Side-chain replacements in a nanobody against an actinomycete plasmid activator

The target was the plasmid replication, integration and excision activator from Actinomycetes: MPSYAIDSKRQPMTATGIVEPVFEWEETPDGRRRPSETQARNEATGMPLWQVEVLYTQVVFGRRSTATAMVTVDAEEEPKPRDLSPIGFVALRAEVRVNKAGGITEYWNAESVLLPSSSSKPAGAGNPNDKAAA

The starting binder was a nanobody of 122 residues: QVQLVESGGGVVQAGGSLRLSCAASGSGVDIHIMAWYRQAPGNVRRLVAAITLKSGDTNYEDSVRGRFTISRDNAENTVSLQMNSLKPEDTAIYYCNVLARYPGAPGSFQSWGQGTQVTVSS

Co-folded model of the target and the binder:
Amino acid sequence: MPSYAIDSKRQPMTATGIVEPVFEWEETPDGRRRPSETQARNEATGMPLWQVEVLYTQVVFGRRSTATAMVTVDAEEEPKPRDLSPIGFVALRAEVRVNKAGGITEYWNAESVLLPSSSSKPAGAGNPNDKAAA
Amino acid sequence: QVQLVESGGGVVQAGGSLRLSCAASGSGVDIHIMAWYRQAPGNVRRLVAAITLKSGDTNYEDSVRGRFTISRDNAENTVSLQMNSLKPEDTAIYYCNVLARYPGAPGSFQSWGQGTQVTVSS
Repeated sequence: MPSYAIDSKRQPMTATGIVEPVFEWEETPDGRRRPSETQARNEATGMPLWQVEVLYTQVVFGRRSTATAMVTVDAEEEPKPRDLSPIGFVALRAEVRVNKAGGITEYWNAESVLLPSSSSKPAGAGNPNDKAAA
Repeated sequence: QVQLVESGGGVVQAGGSLRLSCAASGSGVDIHIMAWYRQAPGNVRRLVAAITLKSGDTNYEDSVRGRFTISRDNAENTVSLQMNSLKPEDTAIYYCNVLARYPGAPGSFQSWGQGTQVTVSS
């Protein structure tokens, strides 16, 4: 399955505020599959998996539209992005699959979230106006 | 399923105002974000303004910041877009959008209104 690295700085994303644990799947006695009560973990890091919902701009045939995605990350604690605020990711990747209907399904993952840090002060030591905007 | 009822579009002269309204209804769903998008002739549909229903946090496209105000009605799953100081460039079909979830389901789904035309004449 092809997987592509995405430059998170060139793909702006907005957190919706929804974050959910990813659960392991289990097989019922009748052969069906369902989510269990056990949160899945990254095999390499041992950390719990979470899905973080984002909005982003998608360009298809030169046309821009808004799309949603769930980005899977592992983290010791549930990520807590602010609603409708910018969010970034370390080592963001998208896995692309063609579904049975011939459409595209994208699975997004990253090593971790990057939340905006609060700035307690302007950068005043060198240039107090370096943040002057619009 | 979420049903959206939009109203308030029309024709107005430049510098005028319009107020769009969108009421969302749906049994067994949690609606957490409501938004307005617009699509001008020959262009893609773009976000204009969004609001979270729980916290009231907002996001605006830069070109409308200070002129448009999105607000929510706490009782009715209704959002409004007050559009002041309208310009011909604001001419577009305006679409109401929701992000909603069924309890226990993975992820949100989008629902869209039918669109309402806003035309700003010079």

The site combined target strands, bearing E20, E53, L55 and T68, with loops bearing T16, I18, D83 and L84. From the binder's CDR1, H32 rested on I18 and I33 on T16. CDR2 covered D83 and L84, while CDR3 reached the strands. Numbering ran sequentially along each chain and followed no antibody scheme. Nothing was measured: every structure was predicted, and every binding outcome inferred from those predictions. Each mutant was made from the best design so far, the incumbent, and compared with it.

The first mutant combined D to N at position 57 with L to R at position 99. Computationally, it bound far more favorably than the starting design. In CDR2, D57 had held a negative charge near target D83, whereas neutral N57 hydrogen-bonded to that residue's backbone. In CDR3, R99 gave up the leucine's contact with target L55 but stayed against T16, forming a salt bridge with E53 and a hydrogen bond to T68. The binder shifted, and its H32 and G42 gained hydrogen bonds to target T16 and R63, respectively. Both replacements suited an acidic surface, although their contributions could not be separated, and both were carried forward.

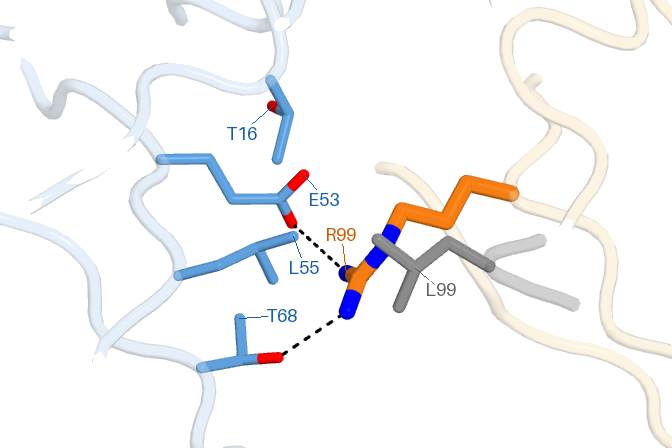
L to R at position 99, with the old side chain gray, the new one orange, and target T16, E53, L55 and T68 blue. Each close-up shows one of several predicted models, with close polar atoms joined by dashes; the text goes by what most predictions agree on, which may be fewer bonds.

With R to L at position 99 and P to R at position 106, binding was expected to remain about the same. Leucine regained target L55 at the cost of the bonds to E53 and T68, and R106 only grazed target Q51. New hydrogen bonds from binder Y37 to target T66 and binder T52 to target D83 may have compensated. The incumbent was retained.

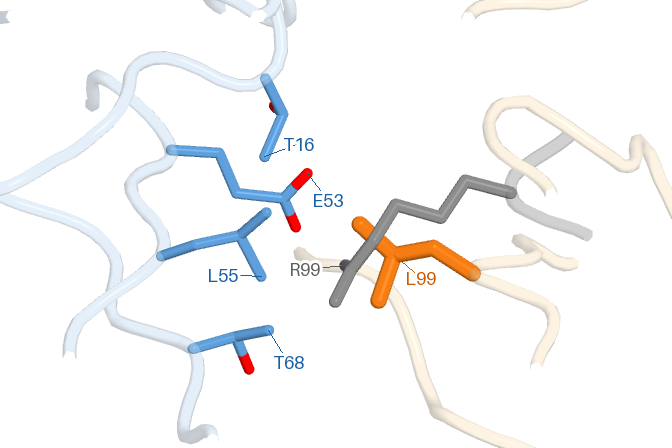
R to L at position 99, among target T16, E53, L55 and T68.

Pairing N to H at position 57 with R to T at position 99 was predicted to be detrimental. H57 hydrogen-bonded to both the backbone and side chain of target D83, but the short threonine scarcely reached L55 and T68. The E53 salt bridge disappeared, and the binder shifted, losing the bond from its H32 to target T16. These losses apparently outweighed the gains.

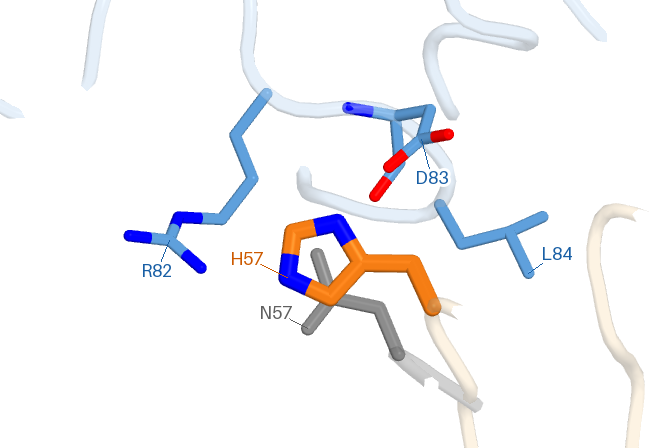
N to H at position 57, beside target R82, D83 and L84.

The mutant with N to H at position 57 and N to G at position 59 greatly underperformed the incumbent in the prediction. The asparagines had engaged target D83 and L84, and no reliable complex emerged without them. Glycine may have removed packing and loosened CDR2, but neither replacement could be blamed alone.

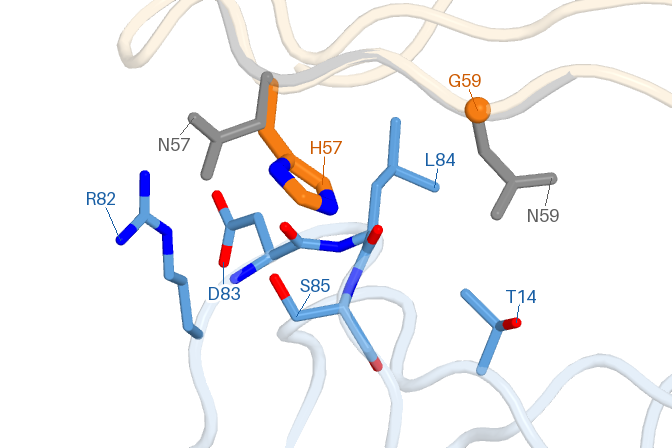
N to H at position 57 and N to G at position 59, laid onto the earlier pose near target R82, D83 and L84.

Carrying S to R at position 55 and R to H at position 101, the next mutant was computed to bind less favorably. R55 turned a marginal contact with target D83 into a salt bridge. However, H101 lost the arginine's light touch on target E20, and binder S108 lost its hydrogen bond to target E53. An added salt bridge thus did not ensure a better design.

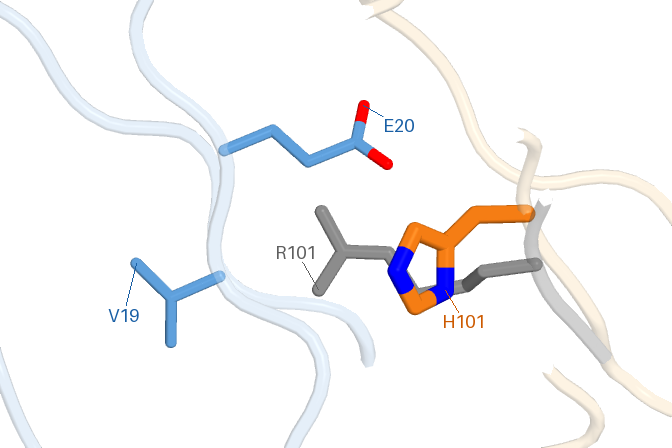
R to H at position 101, near target V19 and E20.

When Q to H at position 110 was applied alone, predicted binding weakened sharply, and the binder could not be placed with confidence. This CDR3 glutamine had only brushed target T68, so its contacts did not explain the size of the loss.

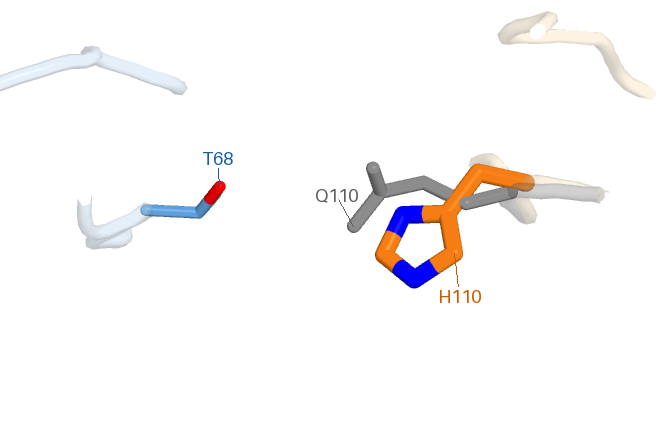
Q to H at position 110, laid onto the earlier pose beside target T68.

Together, I to T at position 33 and R to L at position 101 were expected to harm binding. I33 had lain against target T16 and L84, whereas the smaller, more polar threonine made no lasting contact. L101 merely skimmed target I18 and E20. The pose shifted and binder H32 lost its bond to T16, suggesting that one or both original residues helped seat the loops.

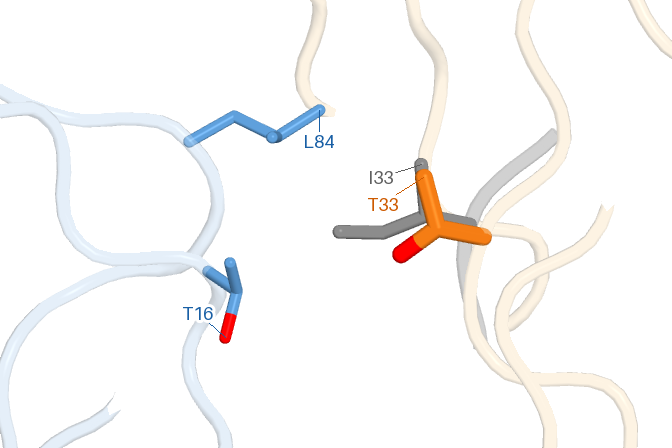
I to T at position 33, with target T16 and L84.

The binder with I to P at position 33 and G to D at position 107 fell far behind the incumbent in modelled binding and had no dependable pose. I33 had supplied nonpolar packing, and the backbone of G107 had hydrogen-bonded to target E20. Proline may have distorted CDR1, while aspartate may have been repelled by E20.

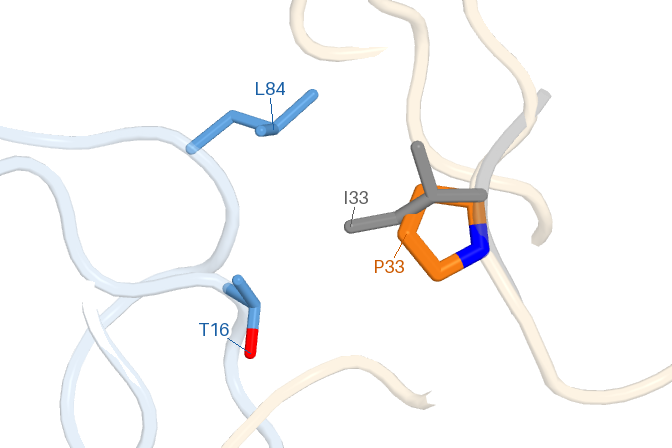
I to P at position 33, laid onto the earlier pose with target T16 and L84.

A to P at position 50 with I to R at position 51 gave much less favorable computed binding. In CDR2, A50 had rested on target L84, which I51 hardly touched. The mutant's placement was uncertain, but a rigid proline next to a new charge could have disturbed the binder's own fold.

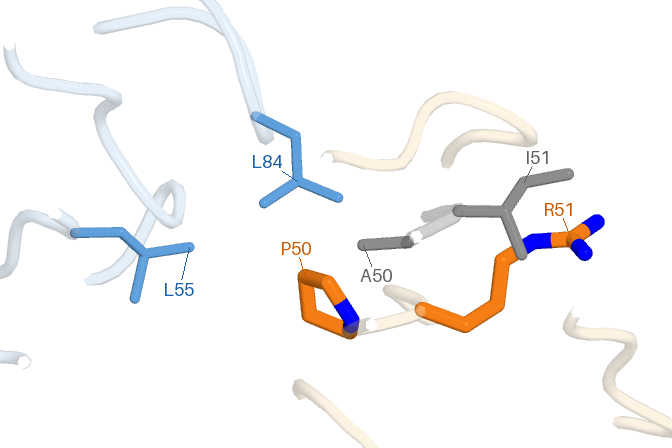
A to P at position 50 and I to R at position 51, with target L55 and L84.

With H to R at position 32, binding was expected to weaken. Histidine had hydrogen-bonded to the backbone of target T16 and lain against I18. Arginine only grazed G17 and I18, and neighboring binder I33 lost contact with target L84. The compact ring seemed to fit this loop better than a long, flexible side chain.

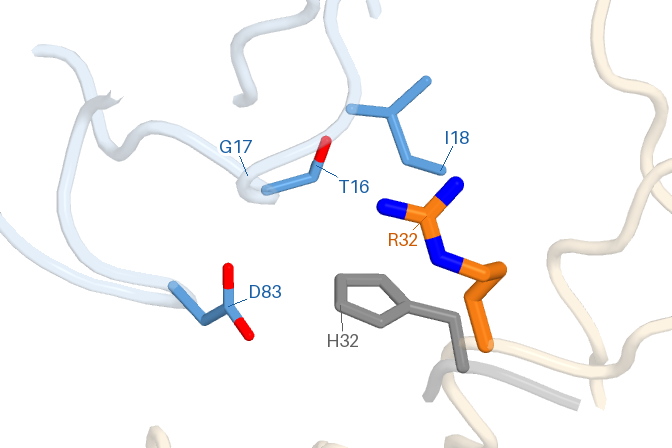
H to R at position 32, with target T16, G17, I18 and D83.

The replacement of R to K at position 99 was predicted to be strongly detrimental, and it yielded no trustworthy pose. Lysine kept the charge but lacked the branched group with which arginine had bonded to both target E53 and T68. Charge alone was evidently insufficient. Since leucine had been tolerated alongside another replacement, fit probably mattered here as well.

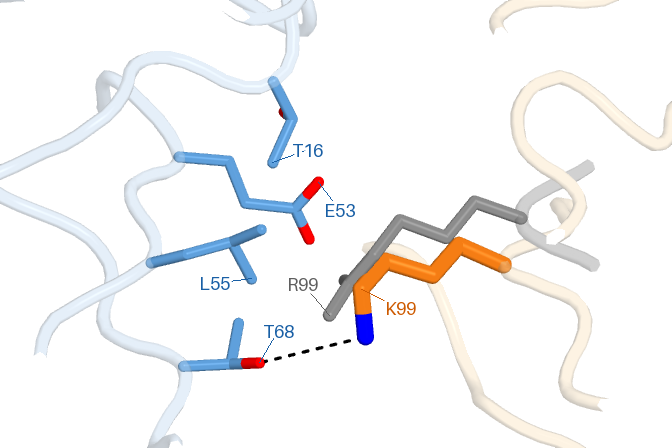
R to K at position 99, among target T16, E53, L55 and T68.

The mutant with N to E at position 57 was predicted to underperform the incumbent. Glutamate lost the hydrogen bond to the backbone of target D83 and made only glancing contact with that loop. It also restored a negative charge near D83, which was probably unwelcome.

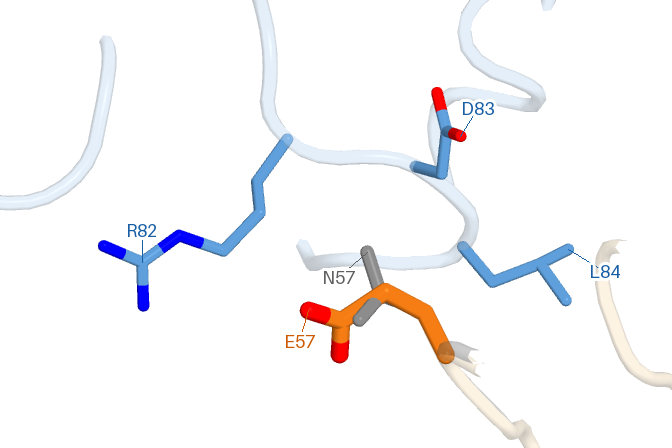
N to E at position 57, with the old binder laid onto the new pose near target R82, D83 and L84.

Computationally, the binder carrying T to V at position 58 and S to T at position 108 bound comparably to the incumbent. Position 58 stayed at the fringe of target L84. T108 preserved the hydrogen bond to target E53 and added contact with I18, without evident benefit. Neither replacement was kept.

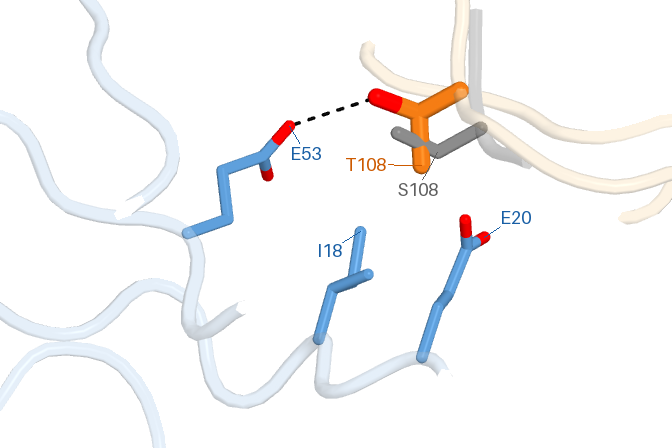
S to T at position 108, with target I18, E20 and E53.

When I to V at position 33 and N to T at position 57 were applied, predicted binding weakened greatly and no convincing complex remained. Although both replacements were conservative, the shorter side chains may have failed to reach their target partners, T16 and L84 for position 33 and the D83 backbone for position 57.

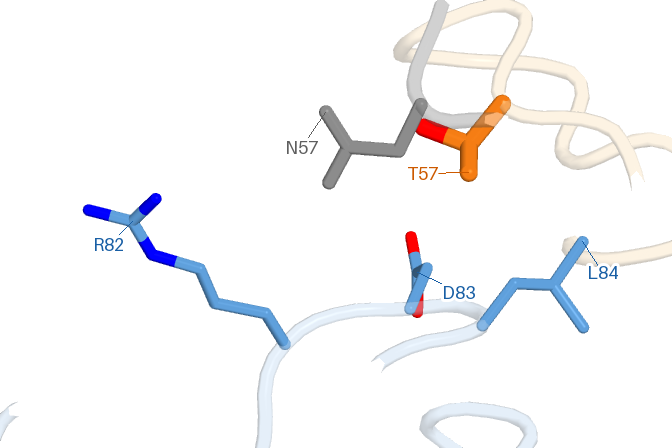
N to T at position 57, beside target R82, D83 and L84.

On its own, S to Y at position 108 was predicted to be beneficial. This CDR3 position gave up its hydrogen bond to target E53, but tyrosine lay against I18, and its backbone bonded to E20 as binder G107 ceased to do so. Threonine had also reached I18, so the advantage may have come from the broader aromatic surface. This mutant became the incumbent.

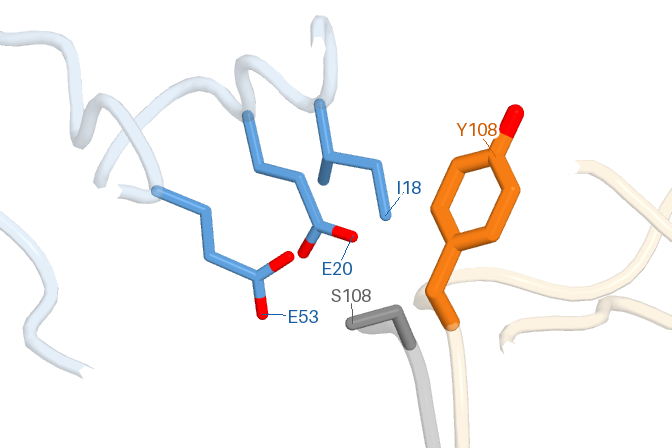
S to Y at position 108, with target I18, E20 and E53.

The binder with T to S at position 52 and P to R at position 106 was predicted to outbind that incumbent. S52 traded contact with target L84 for a hydrogen bond to D83, and binder H32 also bonded to D83. Where proline had made no stable contact, R106 lay against target F23, hydrogen-bonded to the S36 backbone and formed a salt bridge with E37. It had made none of these contacts in the second mutant, so its value probably depended on the surrounding residues. Both replacements were carried forward and shared the credit.

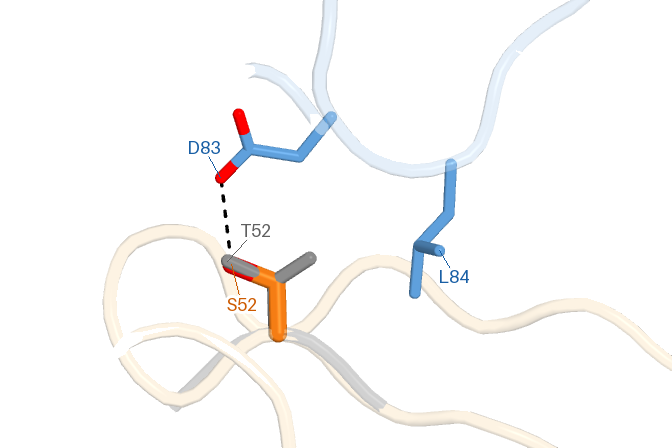
T to S at position 52, with the old binder laid onto the new pose beside target D83 and L84.

With H to R at position 32 and I to E at position 33, computed binding was far less favorable. The binder adopted a different pose, in which R32 paired with target E20 in place of the histidine's contacts with T16, I18 and D83. E33 found no steady partner, consistent with a charged group being poorly suited to nonpolar target L84.

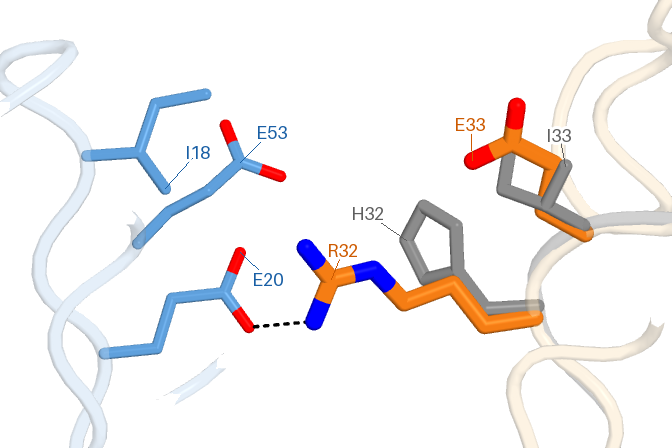
H to R at position 32 and I to E at position 33, with the old binder laid onto the new pose near target I18, E20 and E53.

After Y to D at position 108, binding was expected to weaken greatly. Aspartate still touched target I18, but it brought a negative charge close to E20. The binder shifted, losing the contacts of its H32, Y37 and G42 with target T16, T66 and R63, respectively. Repulsion and the missing ring may together have unsettled the wider interface.

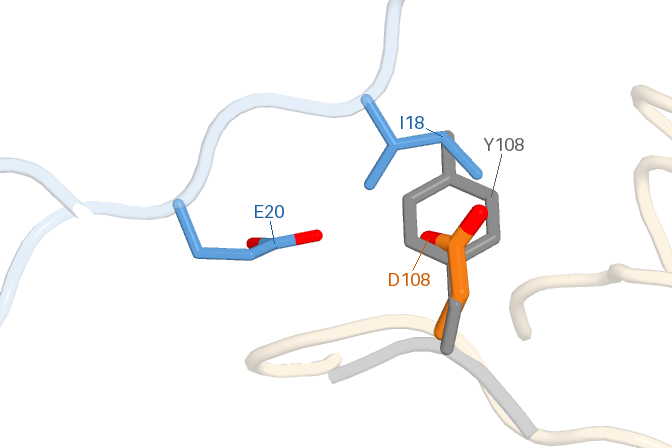
Y to D at position 108, with target I18 and E20.

The best design therefore carried S52, N57, R99, R106 and Y108. Its interface was modelled with confidence, and it was predicted to bind far better than the starting nanobody.

Its sequence was: QVQLVESGGGVVQAGGSLRLSCAASGSGVDIHIMAWYRQAPGNVRRLVAAISLKSGNTNYEDSVRGRFTISRDNAENTVSLQMNSLKPEDTAIYYCNVRARYPGARGYFQSWGQGTQVTVSS

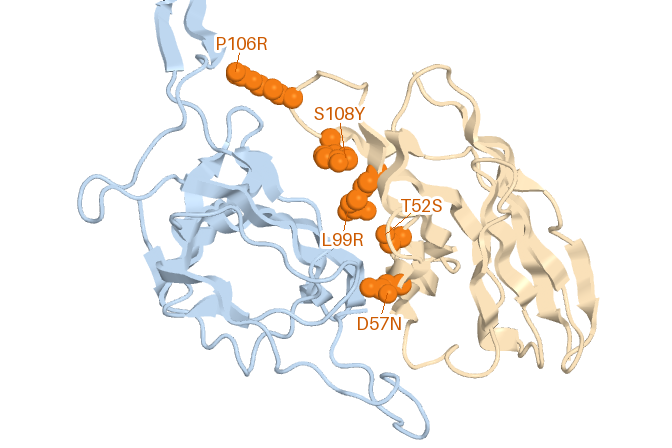
The final complex, with the target pale blue, the binder pale orange, and side chains that differ from the start as orange spheres.

Overall, the predictions favored a binder that offered hydrogen-bond donors and well-placed arginines to the target's acidic residues while covering I18 and L84. In CDR1, this meant histidine at 32 and isoleucine at 33. In CDR2, it meant alanine at 50 against L84 and small, neutral polar residues at 52, 55 and 57 around D83. In CDR3, it meant arginine at 99 for E53 and T68, arginine at 106 for F23, S36 and E37, and an aromatic ring at 108 for I18. Framework residues Y37, G42, V44, R46 and L47, which were never varied, lined the target strand from R63 to T66. The predictions disfavored acidic side chains at 57 and 108, arginine at 32, lysine at 99 and histidine at 110, as well as the tested combinations that replaced I33 or R101 or put proline at 50.